The target is a two-component transcriptional regulator of the LuxR family from the Enterobacter cloacae complex.

Target sequence: MEEVIYVIDDDDAYRSFVVQFLTAAGYQTFDFSNAEEFLSSPIVDHPSCLILELNLPRMNGFDVMDALKARGCAIPVLILTKSGSIPACVRAMKAGARDFLTKPVEPEQLLRVVNEVLIDATNHFLEQQRLFELCKKLPGVDAT

Starting minibinder sequence: MRKAEIVPNTNEYAPDWVFIRLTAIDEDGRLVSRDAPIPKRLAKRYYRKAKRALKNPGLSLEEVQKAVMRELRAELRQ

In silico complex, binder last:
């Protein structure tokens, strides 16, 4: 089971660095230069997280978080943005972002945060599988 | 002929990192490689770990890279 990272950032050079760095660190990555392309793509059934720039054209990072919430998608969101301010951070965290990082990020910090989030996501995924298997063994599984 | 070497990183976004470059010749005679990004401060230790792992002919370059990065991620969690 491979951990998956999605990256949305319209800065091609910085997005390329993040993707190459995390891919070389052993993660499977999918990147998008805009929000619309990400939202049109299927999200894999694997432990995952989303690295998200707030300042995007048309649909900004807050619009992406709203769209994910509306779809019932609980993917952990890590904000990585040039547009860091205390109000933006507060808004992002209230919207459910797991963490808020400003560019330029130290690569070791990025790796630590991603690693922590994906370990938690993997544990949650495995617990959901365990509960699913237990429910298959119970009469009337659909009653709960 | 499989080898590991420490290669400078010129990427402006990761100046305190290097790559451990793993190389081999494949069945077609082509040079193949994989890079493992490692903090400069840990480069010598992870270089030695990579060299040791390359001695196992049952591991591909990709498997060595992943094992090295798995160890690094575990260490950085501390």
């Amino acid at each position: 089971m491979e951990e998956v990272i999605y990256v949305i950032d319209d800065d091609d050079a910085y997005r390329s660095f993040v993707v190459q760095f995390l891919t070389a660190a052993g993660y499977q990555t999918f990147d998008f230069s805009n929000a619309e392309e990400f939202l049109s793509s299927p999200i894999v059934d694997h432990p995952s997280c989303l690295i998200l720039e707030l300042n995007l054209p048309r649909m900004n990072g807050f619009d992406v978080m709203d769209a994910l919430k509306a779809r019932g998608c609980a993917i952990p969101v890590l904000i990585l943005t040039k547009s860091g301010s205390i109000p933006a951070c507060v808004r992002a965290m209230k919207a459910g972002a797991r963490d808020f990082l400003t560019k330029p990020v130290e690569p070791e910090q990025l790796l630590r945060v991603v690693n922590e989030v994906l370990i938690d996501a993997t544990n949650h995924f495995l617990e959901q599988q365990r509960l699913f298997e237990l429910c298959k063994k119970l009469p009337g599984v659909d009653a709960t | 002929m499989r080898k590991a070497e420490i290669v400078p990183n010129t990427n402006e976004y990761a100046p305190d990192w290097v790559f451990i470059r793993l190389t081999a010749i494949d069945e077609d005679g082509r040079l193949v490689s994989r890079d493992a990004p490692i903090p400069k401060r840990l480069a010598k230790r992870y270089y030695r770990k990579a060299k040791r792992a390359l001695k196992n002919p049952g591991l591909s370059l990709e498997e060595v890279q992943k094992a090295v990065m798995r160890e690094l991620r575990a260490e950085l969690r501390q």

All structures and changes in binding described here are computational predictions, and none has been confirmed by measurement.

## Round 1: R73→F/R77→V

Both replacements lie in binder helix 2. R73 forms a salt bridge with target E3, hydrogen-bonds to target Y27 and N115, and rests against target L111, while R77 touches target I119. One would expect this variant to bind more weakly than the starting design, which remains the current lead. F73 keeps target Y27 and L111 but loses the polar interactions, and V77 makes no lasting contact. Either replacement could be responsible.

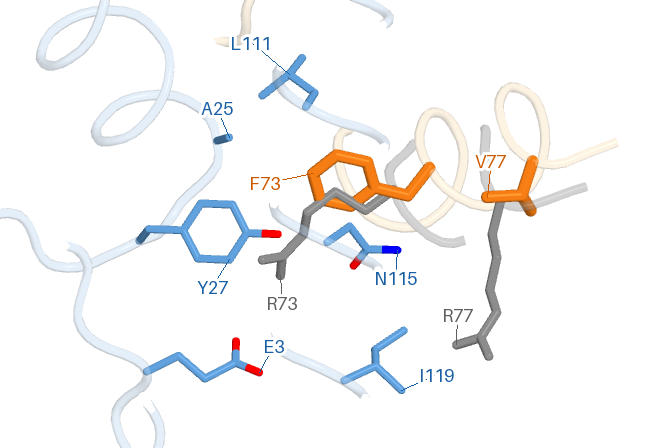
R73→F/R77→V near target E3, Y27, L111, N115 and I119, with old side chains in gray, new ones in orange and target residues in blue. Throughout, dashed lines are the polar contacts of just the one model drawn; the discussion ignores those that don't recur across predictions.

## Round 2: R73→A

Binder R73, which spans target E3, Y27, L111 and N115, is shortened to alanine. Introduced into the current lead, R73→A produces a large predicted loss in binding and is dropped. The variant cannot be placed reliably on the target, probably because a methyl group supplies neither arginine's reach nor its polar head.

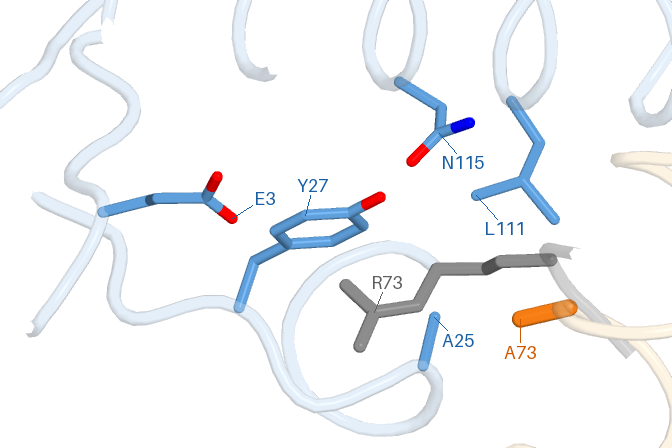
R73→A with target E3, A25, Y27, L111 and N115.

## Round 3: L76→A

L76, in binder helix 2, lies against target E108. In the presence of L76→A, modelled binding appears greatly diminished, so leucine stays. No dependable bound structure emerges. The leucine may cover the nonpolar stem of the glutamate, which alanine would be too short to do.

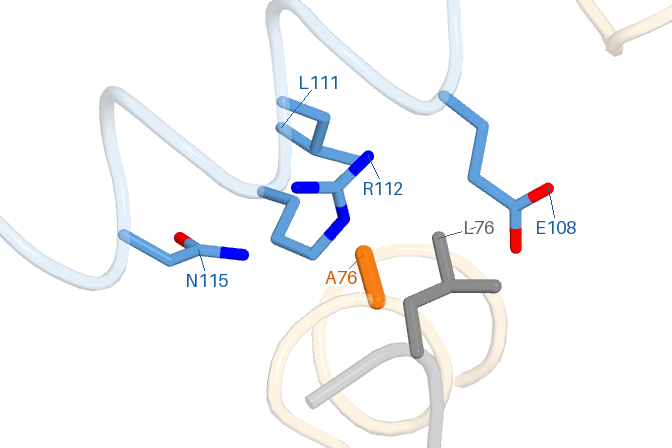
L76→A with target E108, L111, R112 and N115.

## Round 4: L76→K

Lysine now replaces the same binder leucine beside target E108. What L76→K produces is much weaker predicted binding, and the current lead stands. The bound arrangement is again uncertain. Although lysine is long and opposite in charge to the glutamate, the position seems to prefer nonpolar bulk.

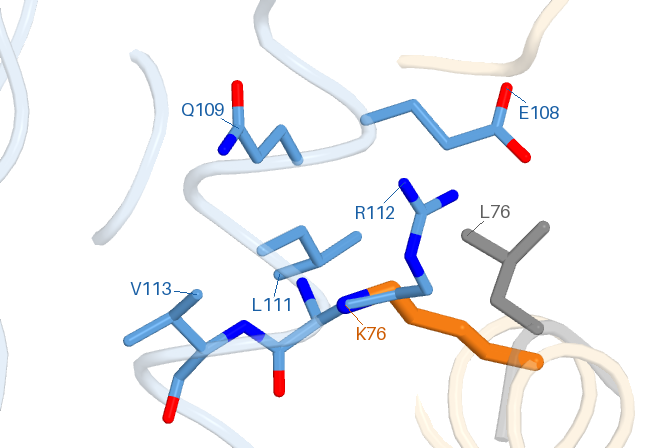
L76→K, superimposed on the earlier design's pose, with target E108, L111 and R112.

## Round 5: N11→S

N11 sits in a binder loop and contacts target F17. Once N11→S is made, the interaction is predicted to strengthen, and the variant becomes the current lead. Serine only grazes target F17. Binder A14 loses its contact with target P107, and binder D16 is no longer near the like-charged target E106. Reduced repulsion may contribute, but the contacts offer no clear explanation.

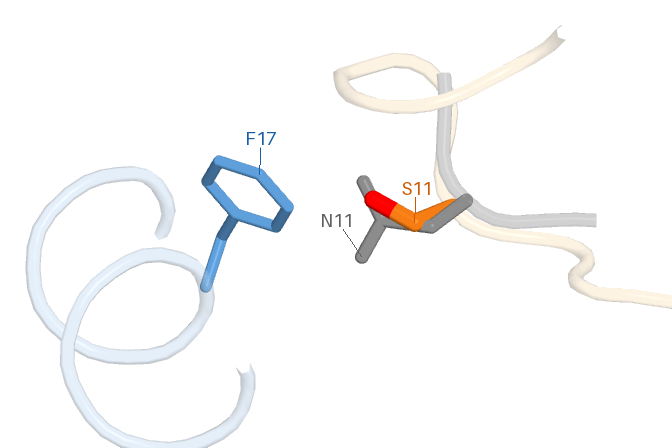
N11→S beside target F17.

## Round 6: W17→Y

W17, on binder strand 2, nestles against target F21, P107 and E108. One would expect the W17→Y variant to bind far more weakly than the current lead, and it is set aside. Its position on the target is unresolved. Aromatic character alone appears insufficient, perhaps because a single ring cannot span the surface covered by tryptophan's indole.

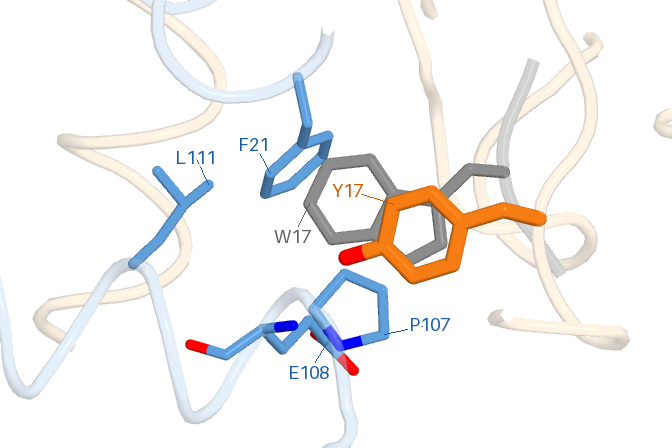
W17→Y with target F21, P107, E108 and L111.

## Round 7: W17→I

Isoleucine replaces the binder tryptophan that covers target F21, P107 and E108. Introduced into the current lead, W17→I produces a large loss in computed binding and is not kept. No reliable complex is obtained. Together with the tyrosine result, this suggests that the site favors a broad, flat side chain over one that is merely hydrophobic.

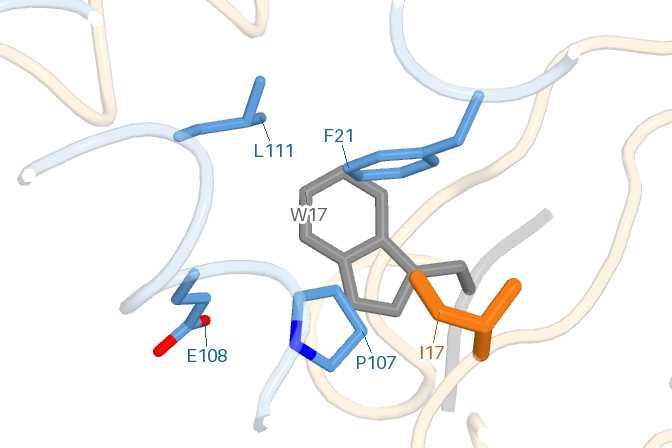
W17→I with target F21, P107, E108 and L111.

## Round 8: R77→M

In the current lead, R77 of helix 2 only brushes target N115 and I119. In the presence of R77→M, predicted binding appears enhanced, and the replacement is carried forward. M77 settles against target R112, N115 and E116. A long, flexible, uncharged side chain can plausibly lie along these residues without repelling target R112, whereas the shorter valine of round 1 finds no stable contact.

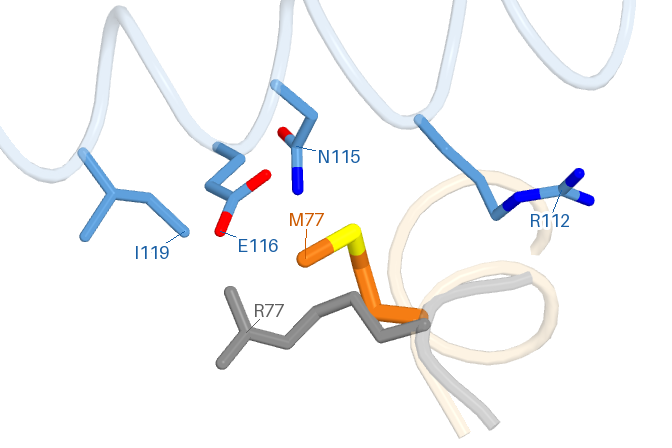
R77→M with target R112, N115, E116 and I119.

## Round 9: A14→I/L76→E

Binder loop residue A14 touches target F17, and L76 in helix 2 meets target E108. What A14→I/L76→E produces is much weaker modelled binding, so neither replacement is retained. I14 reaches target F17, F21 and P107, while E76 has no persistent contact. Placing a carboxylate near target E108 is the likelier cause, given the other losses at position 76, although the two effects are not separated.

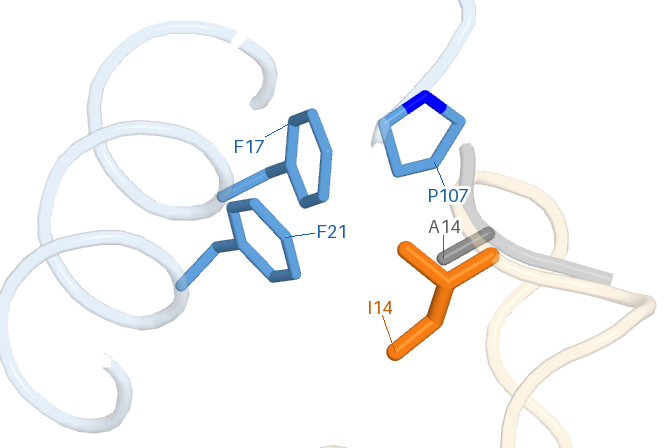
A14→I with target F17, F21 and P107.

## Round 10: A14→N/R41→N

Binder A14 rests on target F17, and R41 in binder helix 1 forms a salt bridge with target E108. Once A14→N/R41→N is made, the predicted interaction is severely undermined, leaving the current lead unchanged. The variant has no well-defined binding mode. Asparagine removes the charge needed for the salt bridge and puts a polar amide beside an aromatic ring; either could be costly.

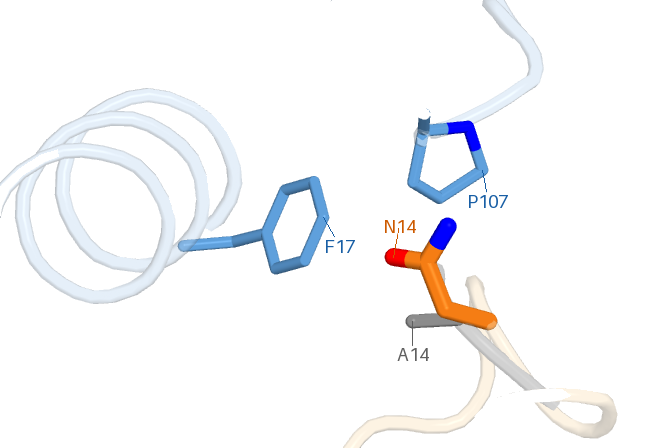
A14→N, superimposed on the earlier design's pose, with target F17 and P107.

## Round 11: P37→A

P37, on binder strand 3, contacts target F21 and A24. One would expect the P37→A variant to bind more tightly, and it takes over as the current lead. Alanine preserves that packing and adds a main-chain hydrogen bond with the backbone of target A24. Binder F19 also comes against target Q20 and A24, and binder A14 regains target P107. Removing proline frees a backbone NH and relaxes the strand's geometry, which probably permits the closer fit.

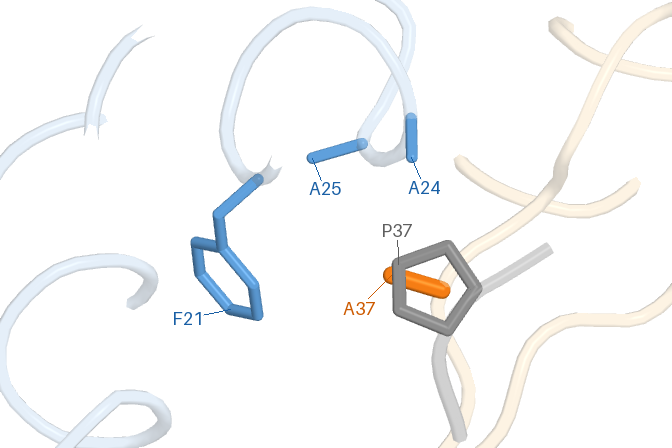
P37→A with target F21, A24 and A25.

## Round 12: Y13→H/D35→E

Binder loop residue Y13 lies against target Y14 and F17, while D35 on strand 3 makes only glancing contact with target A24. Introduced into the current lead, Y13→H/D35→E produces a large predicted loss in binding and is discarded. The complex cannot be modelled with confidence. The smaller, more polar histidine may suit the aromatic patch poorly, but a contribution from the longer acid cannot be excluded.

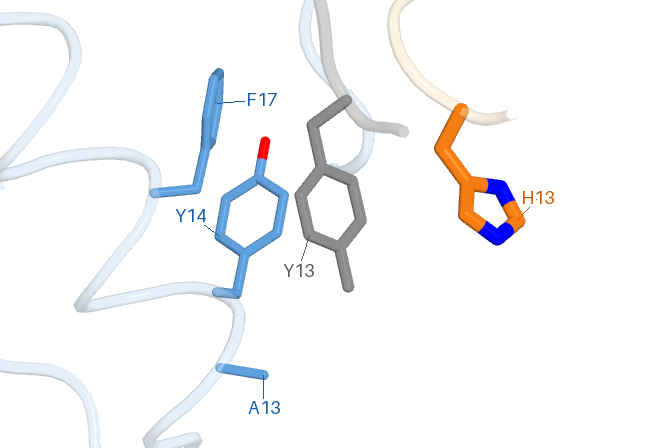
Y13→H, superimposed on the earlier design's pose, with target A13, Y14 and F17.

## Round 13: A14→M/E62→R

Binder A14 touches target F17 and P107, and E62 in binder helix 2 sits near the similarly charged target E2. In the presence of A14→M/E62→R, computed binding appears enhanced, and both replacements join the current lead. M14 extends the packing to target F21, and R62 forms a salt bridge with target E2, although binder Q65 loses its hydrogen bond to target A24. Fuller hydrophobic coverage and the switch from repulsion to attraction are both plausible causes, and neither is tested alone.

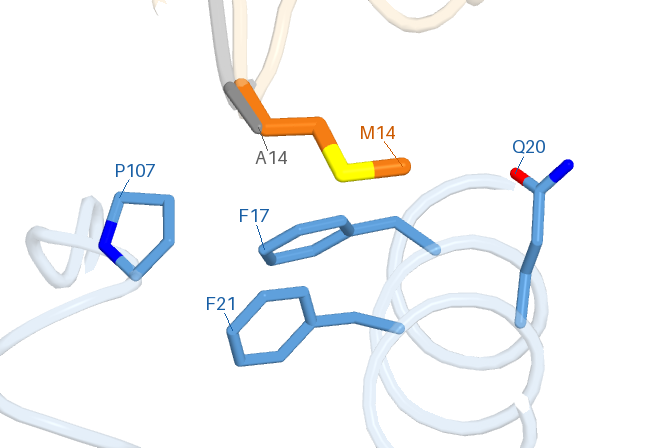
A14→M with target F17, Q20, F21 and P107.

## Round 14: S60→T

S60 occupies a binder loop and has no sustained contact with the target. What S60→T produces is essentially unaltered predicted binding, so serine is retained. Threonine does not engage the target either, and its extra methyl group presumably has nothing there to pack against.

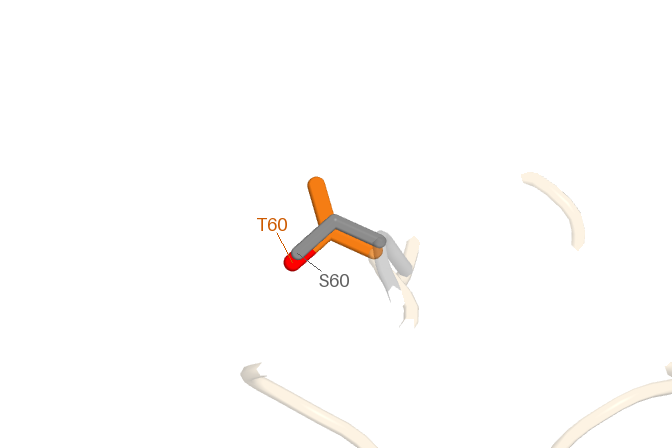
S60→T, with no target residue near enough to be shown.

## Round 15: D28→K/R73→L

Binder loop residue D28 lies off the interface. Binder R73 now hydrogen-bonds to target N115 and the backbone of target A25, while lying across target Y27 and L111. Once D28→K/R73→L is made, the modelled interaction is greatly weakened, and the pair is rejected. No trustworthy bound structure results. Earlier losses at position 73 cast suspicion on leucine, whose side chain is shorter than arginine's and cannot form hydrogen bonds.

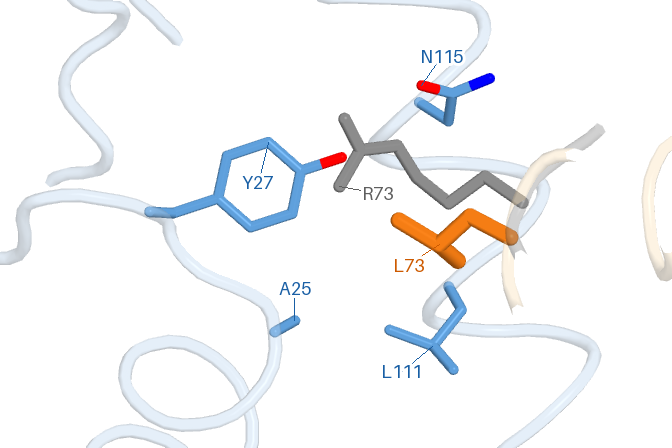
R73→L with target A25, Y27, L111 and N115.

## Round 16: A24→G

The binder's own A24, on strand 2, makes no stable contact with the target. One would expect the A24→G variant to bind about as tightly as the current lead, which stays in place. Glycine is likewise out of contact, which probably explains the tolerance. Binder R73 loses its packing against target Y27 at no evident cost.

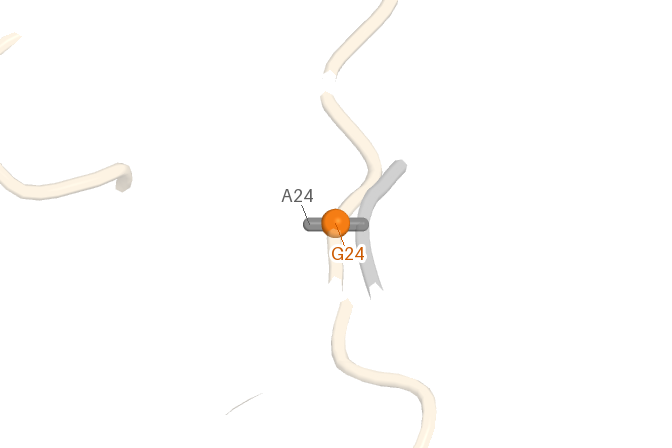
Binder A24→G, with no target residue close enough to appear.

## Round 17: D28→K

Lysine again replaces binder D28, the loop residue outside the interface, this time with R73 intact. Introduced into the current lead, D28→K produces no appreciable change in predicted binding and is not adopted. K28 finds no steady partner on the target. Because this charge reversal is about neutral alone, the loss in round 15 is most likely due to R73→L.

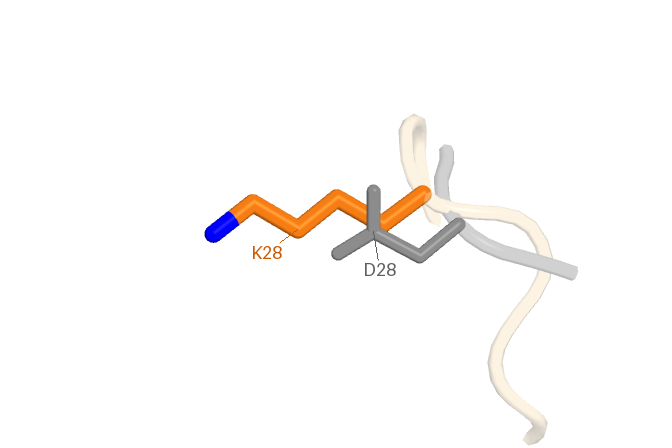
D28→K, with no target residue within drawing range.

## The final design and the target's preferences

The best design overall carries N11→S/A14→M/P37→A/E62→R/R77→M. It has a confidently modelled interface and is predicted to bind far more tightly than the starting design.

Final sequence: MRKAEIVPNTSEYMPDWVFIRLTAIDEDGRLVSRDAAIPKRLAKRYYRKAKRALKNPGLSLREVQKAVMRELRAELMQ

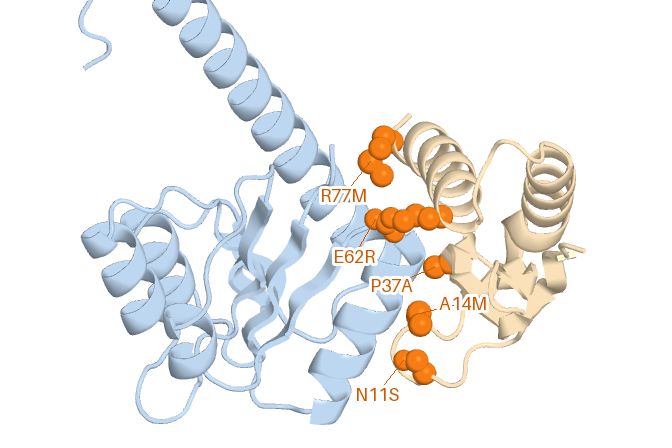
The final complex, with the target in pale blue, the binder in pale orange and side chains that differ from the start as orange spheres.

The predictions favor broad nonpolar coverage of target Y14, F17, F21 and P107. Tryptophan at binder position 17 has the most direct support, while tyrosine at 13 and methionine at 14 are supported only by paired replacements. Alanine is preferred to proline at binder position 37, where it permits a backbone hydrogen bond to target A24. Serine is preferred to asparagine at 11, for unclear reasons.

Along binder helix 2, the predictions favor arginine at 73 for combined packing and hydrogen bonding, leucine at 76 against target E108, and methionine at 77 against target R112. Positive side chains complement the target's acids, with binder R41 facing target E108 and binder R62 and K66 facing target E2, although none of these salt bridges is tested in isolation.

The changes to avoid, by these predictions, are smaller side chains at binder position 17, nonpolar ones at 73, and small or charged ones at 76, even when the charge looks complementary. Replacements away from the interface, at binder positions 24, 28 and 60, bring no expected gain.